# Side-chain replacements in a nanobody against a Bacteroidota protein

The surface covered by the binder consisted of strands and adjoining loops on a carboxypeptidase regulatory-like domain-containing protein from Bacteroidota, possibly a single domain of it. All structures and binding effects described here were predicted by computation, and none was measured in the laboratory.

Target sequence: MKFTGIKLAAITFAAAGLFAFNSLRSGSIKGTVSPAEGGVRAWAESSTDTLRAPVINGSYEITDAKPGSYKVIIEAKPPYKNAAKDGITVTDGQAADAGEIKLEK

Starting nanobody (VHH): QVQLVESGGGLVQAGGSLRLSCAASGSTSDISRMGWYRQAPGKERELVAAILLSIGSTYYADSVKGRFTISRDNAKNTVYLQMNSLKPEDTAVYYCAASQIFQEGPYWGQGTQVTVSS

A model of the two together, with the target as the first chain:
């Protein structure tokens, strides 16, 4: 029972828990574009980073997204205009789903 | 083209405060992100604070967290850096930067000197 000296290490474990927060894992942002042939690339922009991925068959997945809030922009090809969606949140290690972005002419 | 004009720098005692302003003009509707960098003599330019204008999410360097606050006035295309509890190591030229989506690099202001005396 008497591991009070080991509880000194347990107090240190609380400090070590703070170190664990410094190793947040990258997540991803996925979504779809309609019509499927209208999107060229998807871009994700945060306060610090700009990321991109191709749109393939109306779908995309942007990898290596640090946790944070993003704006997703679809770079479209003529006759479609670019489109965007705000407020996409990536959490530690998780895939965020931006949903469907409909392109207009 | 985007032009950025910084103001608000100067000399201040340690523990004091300054507020920097950066006004953007030109093709400002496409600006997505604005931020502040600083460069001390003999050091590399470093990112201090940034804000994504569409949703207001922010970034702060660890060395300034809790002391500096970035904010914006979208009606005036202006961002601010409120700098509190200033330390001599905050002495640097502070540069405003603005990014547009699909652009390779940010636009830069001329810089404003901040000097913190001990």

Numbering runs sequentially along each chain and follows no antibody scheme. Residues belong to the binder unless assigned to the target. Each mutant was built on the running best and compared with it. The starting design had no reliably modelled position on the target.

## CDR2 and CDR3

When I55→S/E104→F was introduced, the predicted complex was tighter, and this mutant became the running best. A defined binding arrangement emerged, with S55 in CDR2 grazing target S69 and D86 and F104 in CDR3 making no persistent contact. Contacts this sparse did not explain the gain, and neither replacement could be credited alone.

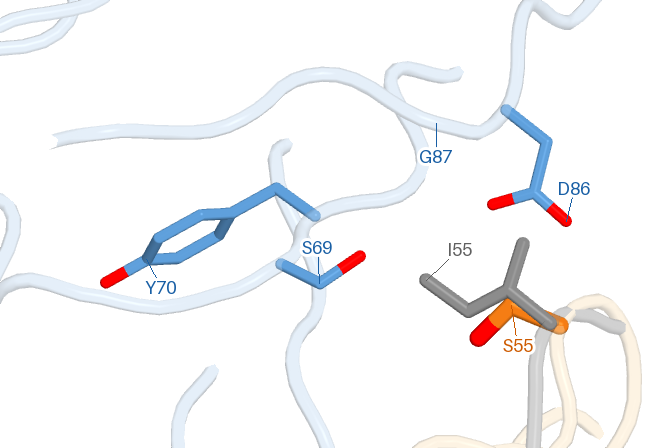
I55→S near target S69 and D86, with the old side chain gray, the new one orange and target residues blue, as in all close-ups. Dashes in these pictures mark polar contacts in a single prediction; the text counts only contacts that most of the models share.

For S55→K/I101→K, the prediction was much worse binding, with no dependable placement on the target. I101 in CDR3 had rested against target I73, a hydrophobic contact that a charged lysine would probably suit poorly. The lysine at 55 may also have contributed.

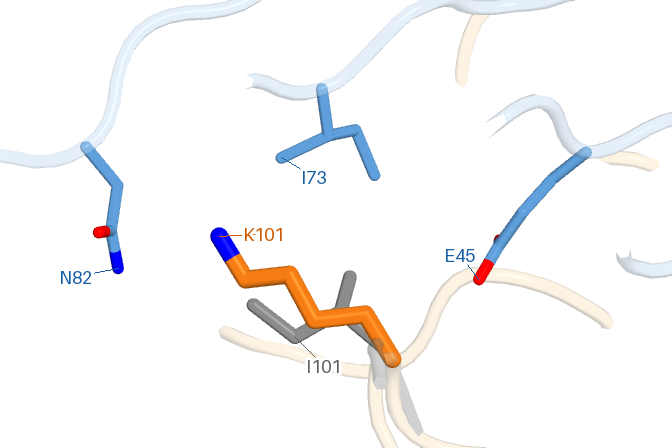
I101→K laid onto the earlier pose, with target E45, I73 and N82.

S55→D/I101→P probably impaired binding severely, and the model no longer settled on a complex. Aspartate at 55 could have been repelled by target D86, while proline would have restricted the CDR3 backbone and removed the isoleucine that met target I73.

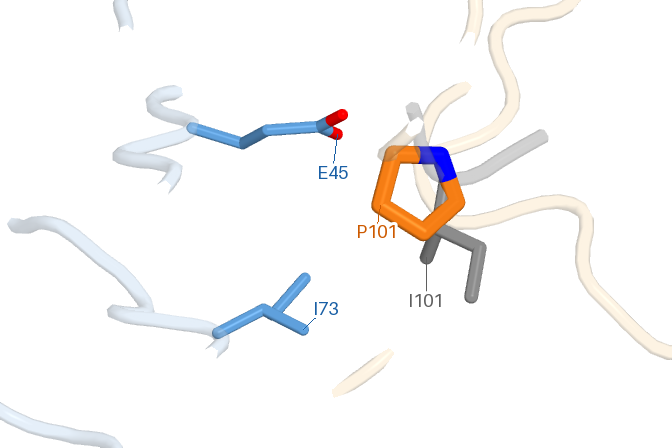
I101→P with target E45 and I73.

Introduced into the running best, Q100→N/Q103→G produced a large predicted loss in binding and left the docking uncertain. Q100 had only brushed target E45, whereas Q103 had lain against target W43 and T50 and hydrogen-bonded to target R52. Glycine offered no side chain for these contacts and may have loosened the loop, although its effect was not isolated.

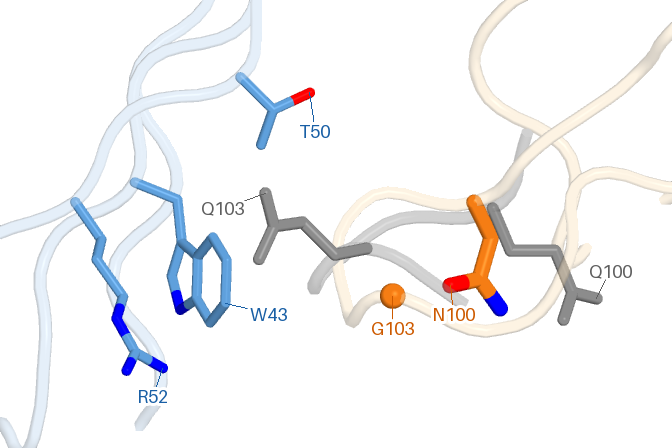
Q103→G and Q100→N with target W43, T50 and R52.

S57→T appeared in the model to impair binding greatly, leaving no trustworthy arrangement. S57 in CDR2 had made only marginal contact with target S47 and S69, which did not explain so large an effect from an added methyl group. Limited room or an altered backbone preference was possible.

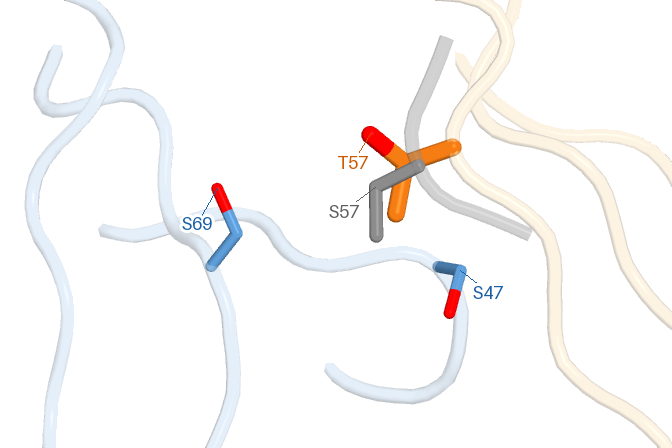
S57→T with target S47 and S69.

## CDR1 and the flanking loops

With S32→V, predicted binding came out far weaker than for the running best, and the binder could not be placed reliably. S32 in CDR1 had hydrogen-bonded to target E45. Valine lacks the hydroxyl, so it probably set a nonpolar group beside a carboxylate that needed a donor.

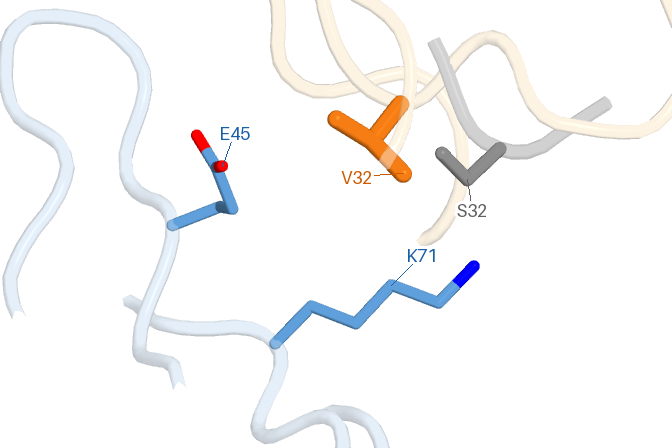
S32→V with target E45 and K71.

When Y59→N/F102→Y was introduced, the modelled complex was much weaker and its geometry unresolved. Y59 in CDR2 had leaned on target T48, and F102 in CDR3 had nestled among target W43, I73, E75 and N82. Asparagine may have been too short for the former contact, or the tyrosine hydroxyl may have crowded the latter.

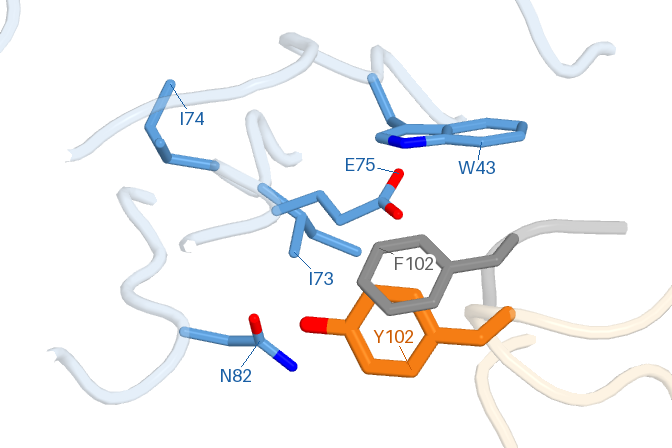
F102→Y laid onto the earlier pose, with target W43, I73, E75 and N82.

The prediction for A50→L/S57→Q was far worse binding, without a credible docked structure. Both CDR2 residues had just reached target S47, and S57 had also grazed target S69. Both replacements added bulk, which, together with S57→T, suggested little spare room here.

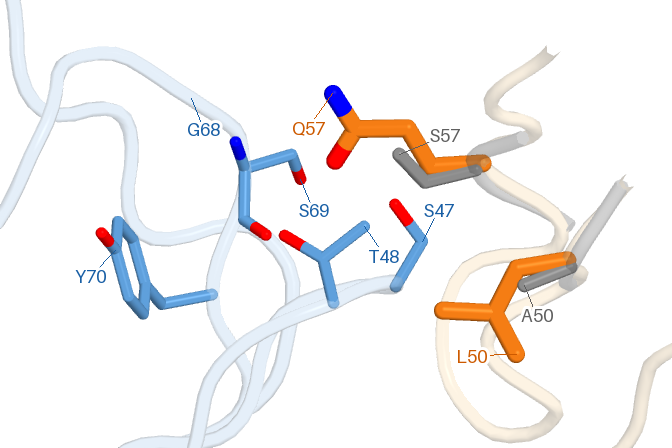
S57→Q and A50→L laid onto the earlier pose, with target S47, T48 and S69.

F102→N probably impaired binding sharply, and no well-defined complex remained. This single replacement removed the ring that had fitted against target W43, I73, E75 and N82. A small polar amide was presumably a poor substitute against the tryptophan and isoleucine.

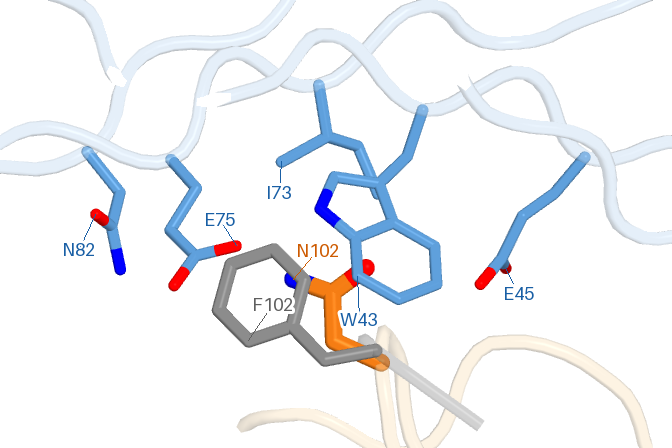
F102→N laid onto the earlier pose, with target W43, I73, E75 and N82.

In the running best, I101→P/Q103→A produced a steep loss in computed binding, and the binder's position became uncertain. The mutant gave up both the isoleucine that met target I73 and the glutamine that reached target W43, T50 and R52. Proline may also have distorted CDR3.

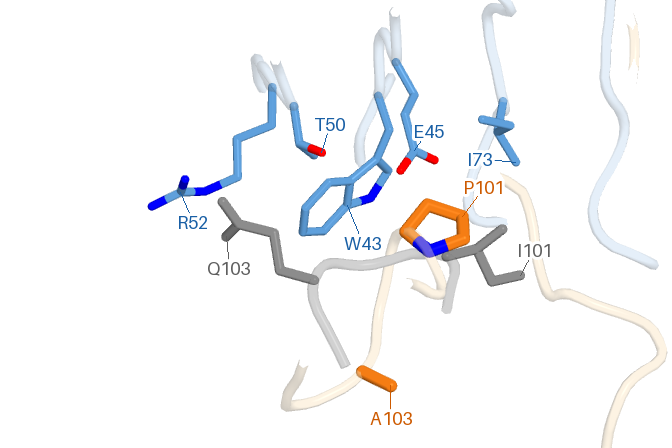
I101→P and Q103→A with target W43, T50, R52 and I73.

S32→Y/R33→T appeared to impair predicted binding heavily, with no convincing placement. R33 in CDR1 had lain along target S47 and T48, hydrogen-bonding to target T50 and to the backbone of target S46 and D49. Threonine was probably too short to span this loop, and tyrosine would have held its hydroxyl too far out to imitate S32 at target E45.

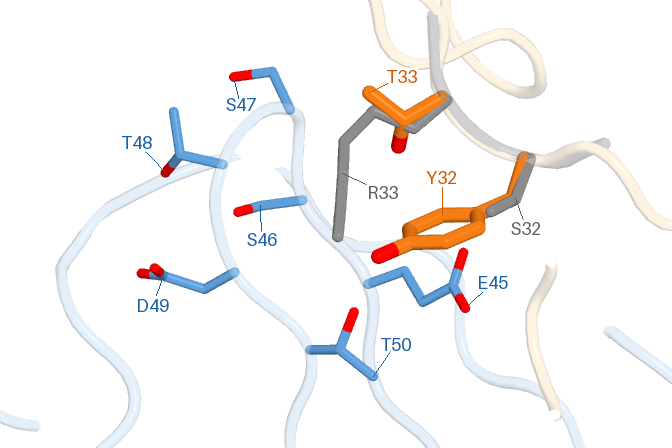
R33→T and S32→Y laid onto the earlier pose, with target E45 through T50.

With Q103→R, modelled binding came out far weaker, and the docking was again unresolved. The glutamine had hydrogen-bonded to target R52 beside target W43 and T50. Arginine could not accept such a bond and would have brought like charges together, a plausible cause of the loss.

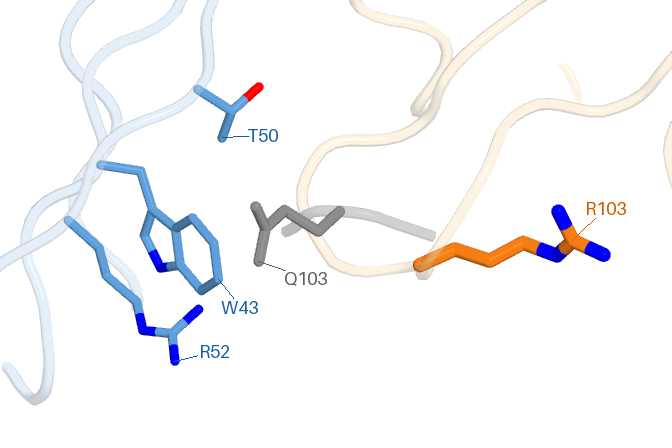
Q103→R laid onto the earlier pose, with target W43, T50 and R52.

When S32→A/R33→A was introduced, the predicted complex was much weaker and lacked a settled geometry. The alanines removed the side chains that had hydrogen-bonded to target E45, S46, D49 and T50. Because no bulk was added, lost interactions were a likelier cause than crowding.

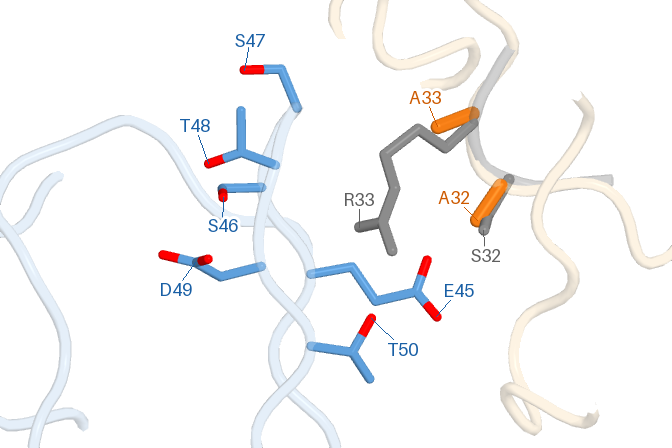
R33→A and S32→A laid onto the earlier pose, with target E45 through T50.

## Contacts along the target strands

S54→E/F102→L was predicted to bind worse, and it adopted a different pose. S54 in CDR2 had sat against target K71 and hydrogen-bonded to target D86, but E54 made no lasting contact, perhaps because the two carboxylates repelled each other. L102 still met target W43 but lost the phenylalanine's contacts with target I73, E75 and N82.

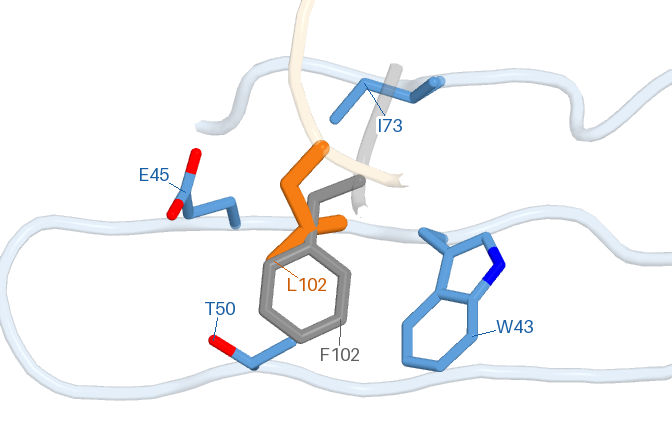
F102→L with the old binder laid onto the new pose, showing target W43, E45, T50 and I73.

S55→Y/I101→P probably impaired binding by a wide margin and gave no reliable complex. Tyrosine put a large ring where serine had just reached target S69 and D86, and proline again replaced the partner of target I73. Every mutant with P101 fared badly, but each carried another replacement.

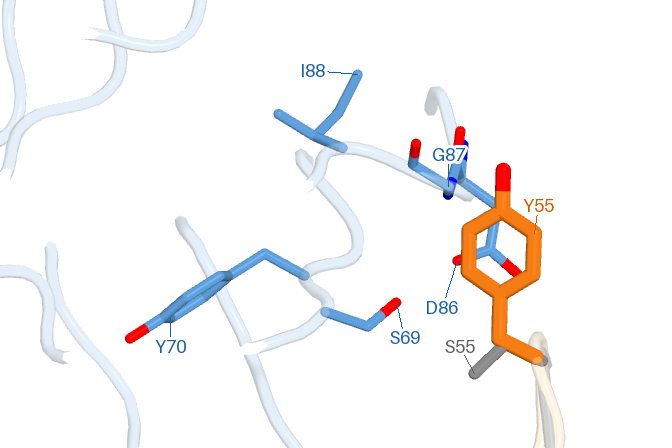
S55→Y laid onto the earlier pose, with target S69, Y70 and D86.

Introduced into the running best, I101→V/F104→D produced a loss in predicted binding. V101 still rested on target I73, and D104 formed a salt bridge with target R52 where F104 had made no persistent contact. However, Q103 lost its packing against target W43 and T50. The new charge pair apparently did not compensate for that loss or for the smaller side chain at 101.

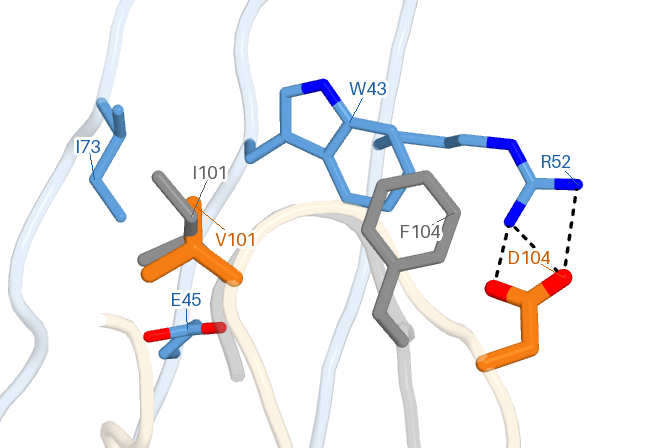
I101→V and F104→D with target W43, R52 and I73.

## The interface rim and nearby contacts

D30→S/T58→N appeared in the model to improve binding and became the running best, retaining S55 and F104. Position 30 in CDR1 had no stable contact before or after, and position 58 in CDR2 continued to graze target S47. The difference lay in CDR3, where F104 now packed against target W43, T50 and R52, while Q103 no longer packed against the first two. An aromatic ring suits tryptophan and arginine neighbours and may have supplied the gain, but how the distant replacements caused this shift was unclear.

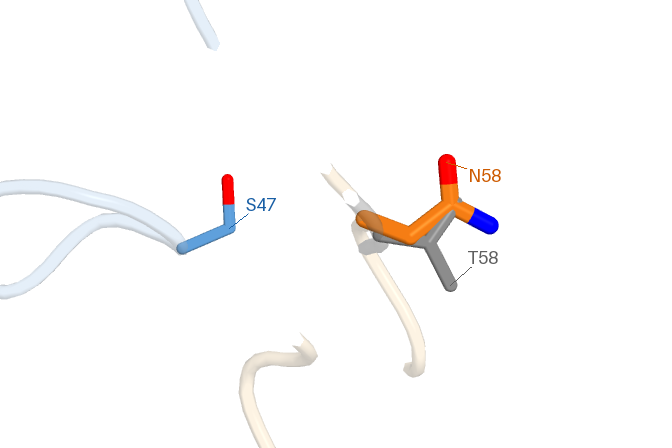
T58→N with target S47.

With S32→V on this new background, predicted binding again came out far weaker, with no dependable placement. S32 had both hydrogen-bonded to and packed against target E45. The repeated loss supported a need for a small hydrogen-bond donor here.

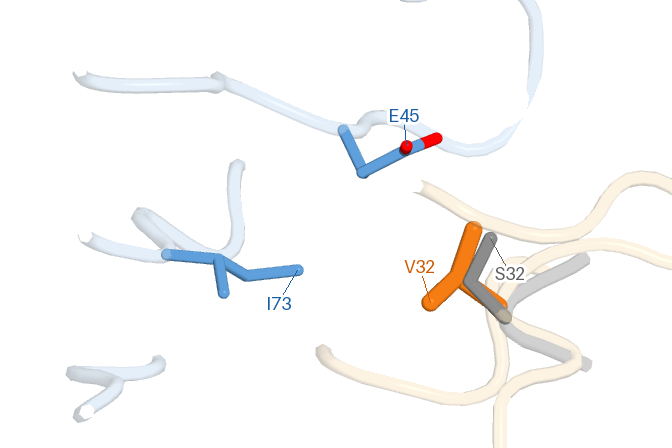
S32→V laid onto the earlier pose, with target E45 and I73.

When Q100→V was introduced, the computed complex was tighter, and the replacement was kept. Valine, like glutamine, only skimmed target E45, so contacts did not account for the gain. A β-branched residue may have steadied the base of CDR3.

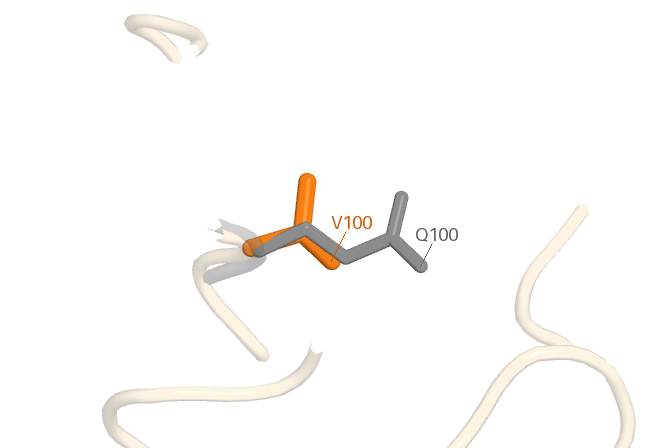
Q100→V, with no target residue close enough to be drawn.

## The interface as a whole

The best design carried D30→S/I55→S/T58→N/Q100→V/E104→F. It had a confidently modelled interface and was predicted to bind far better than the starting nanobody.

Final sequence: QVQLVESGGGLVQAGGSLRLSCAASGSTSSISRMGWYRQAPGKERELVAAILLSSGSNYYADSVKGRFTISRDNAKNTVYLQMNSLKPEDTAVYYCAASVIFQFGPYWGQGTQVTVSS

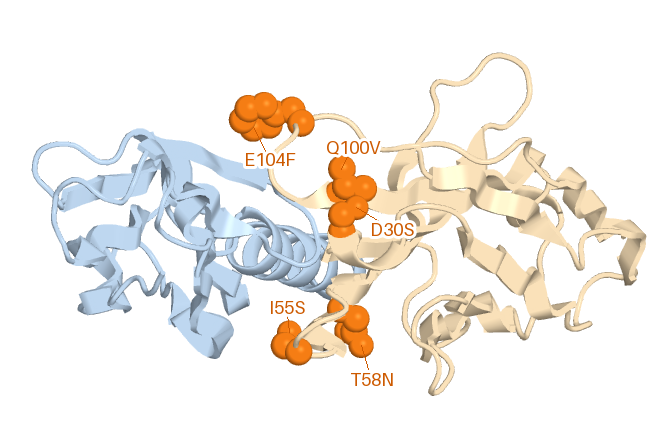
The final complex, with the target pale blue, the binder pale orange and side chains that differ from the start as orange spheres.

The predictions favored a binder that paired hydrogen bonding with hydrophobic packing. On the polar side, they favored a small hydroxyl at 32 for target E45, and arginine at 33, which in the final model formed a salt bridge with target E45 and bonded along target S46 through T50. S54 supplied a hydrogen bond to target D86. Framework L47 and CDR2 Y59 rested on target T48, and L52 on target E45 and S46.

In CDR3, the predictions favored an aliphatic residue at 101 against target I73, phenylalanine at 102 among target W43, I73, E75 and N82, and phenylalanine at 104 against target W43, T50 and R52. Valine was preferred to glutamine at 100, and glutamine was retained at 103.

They disfavored valine at 32, anything larger than serine at 57, a small polar residue at 102 and arginine at 103 near target R52. Less certainly, because these replacements were only tested in pairs, they argued against shortening R33, placing acidic residues near target D86, adding bulk at 50 or 55, and putting proline or lysine at 101.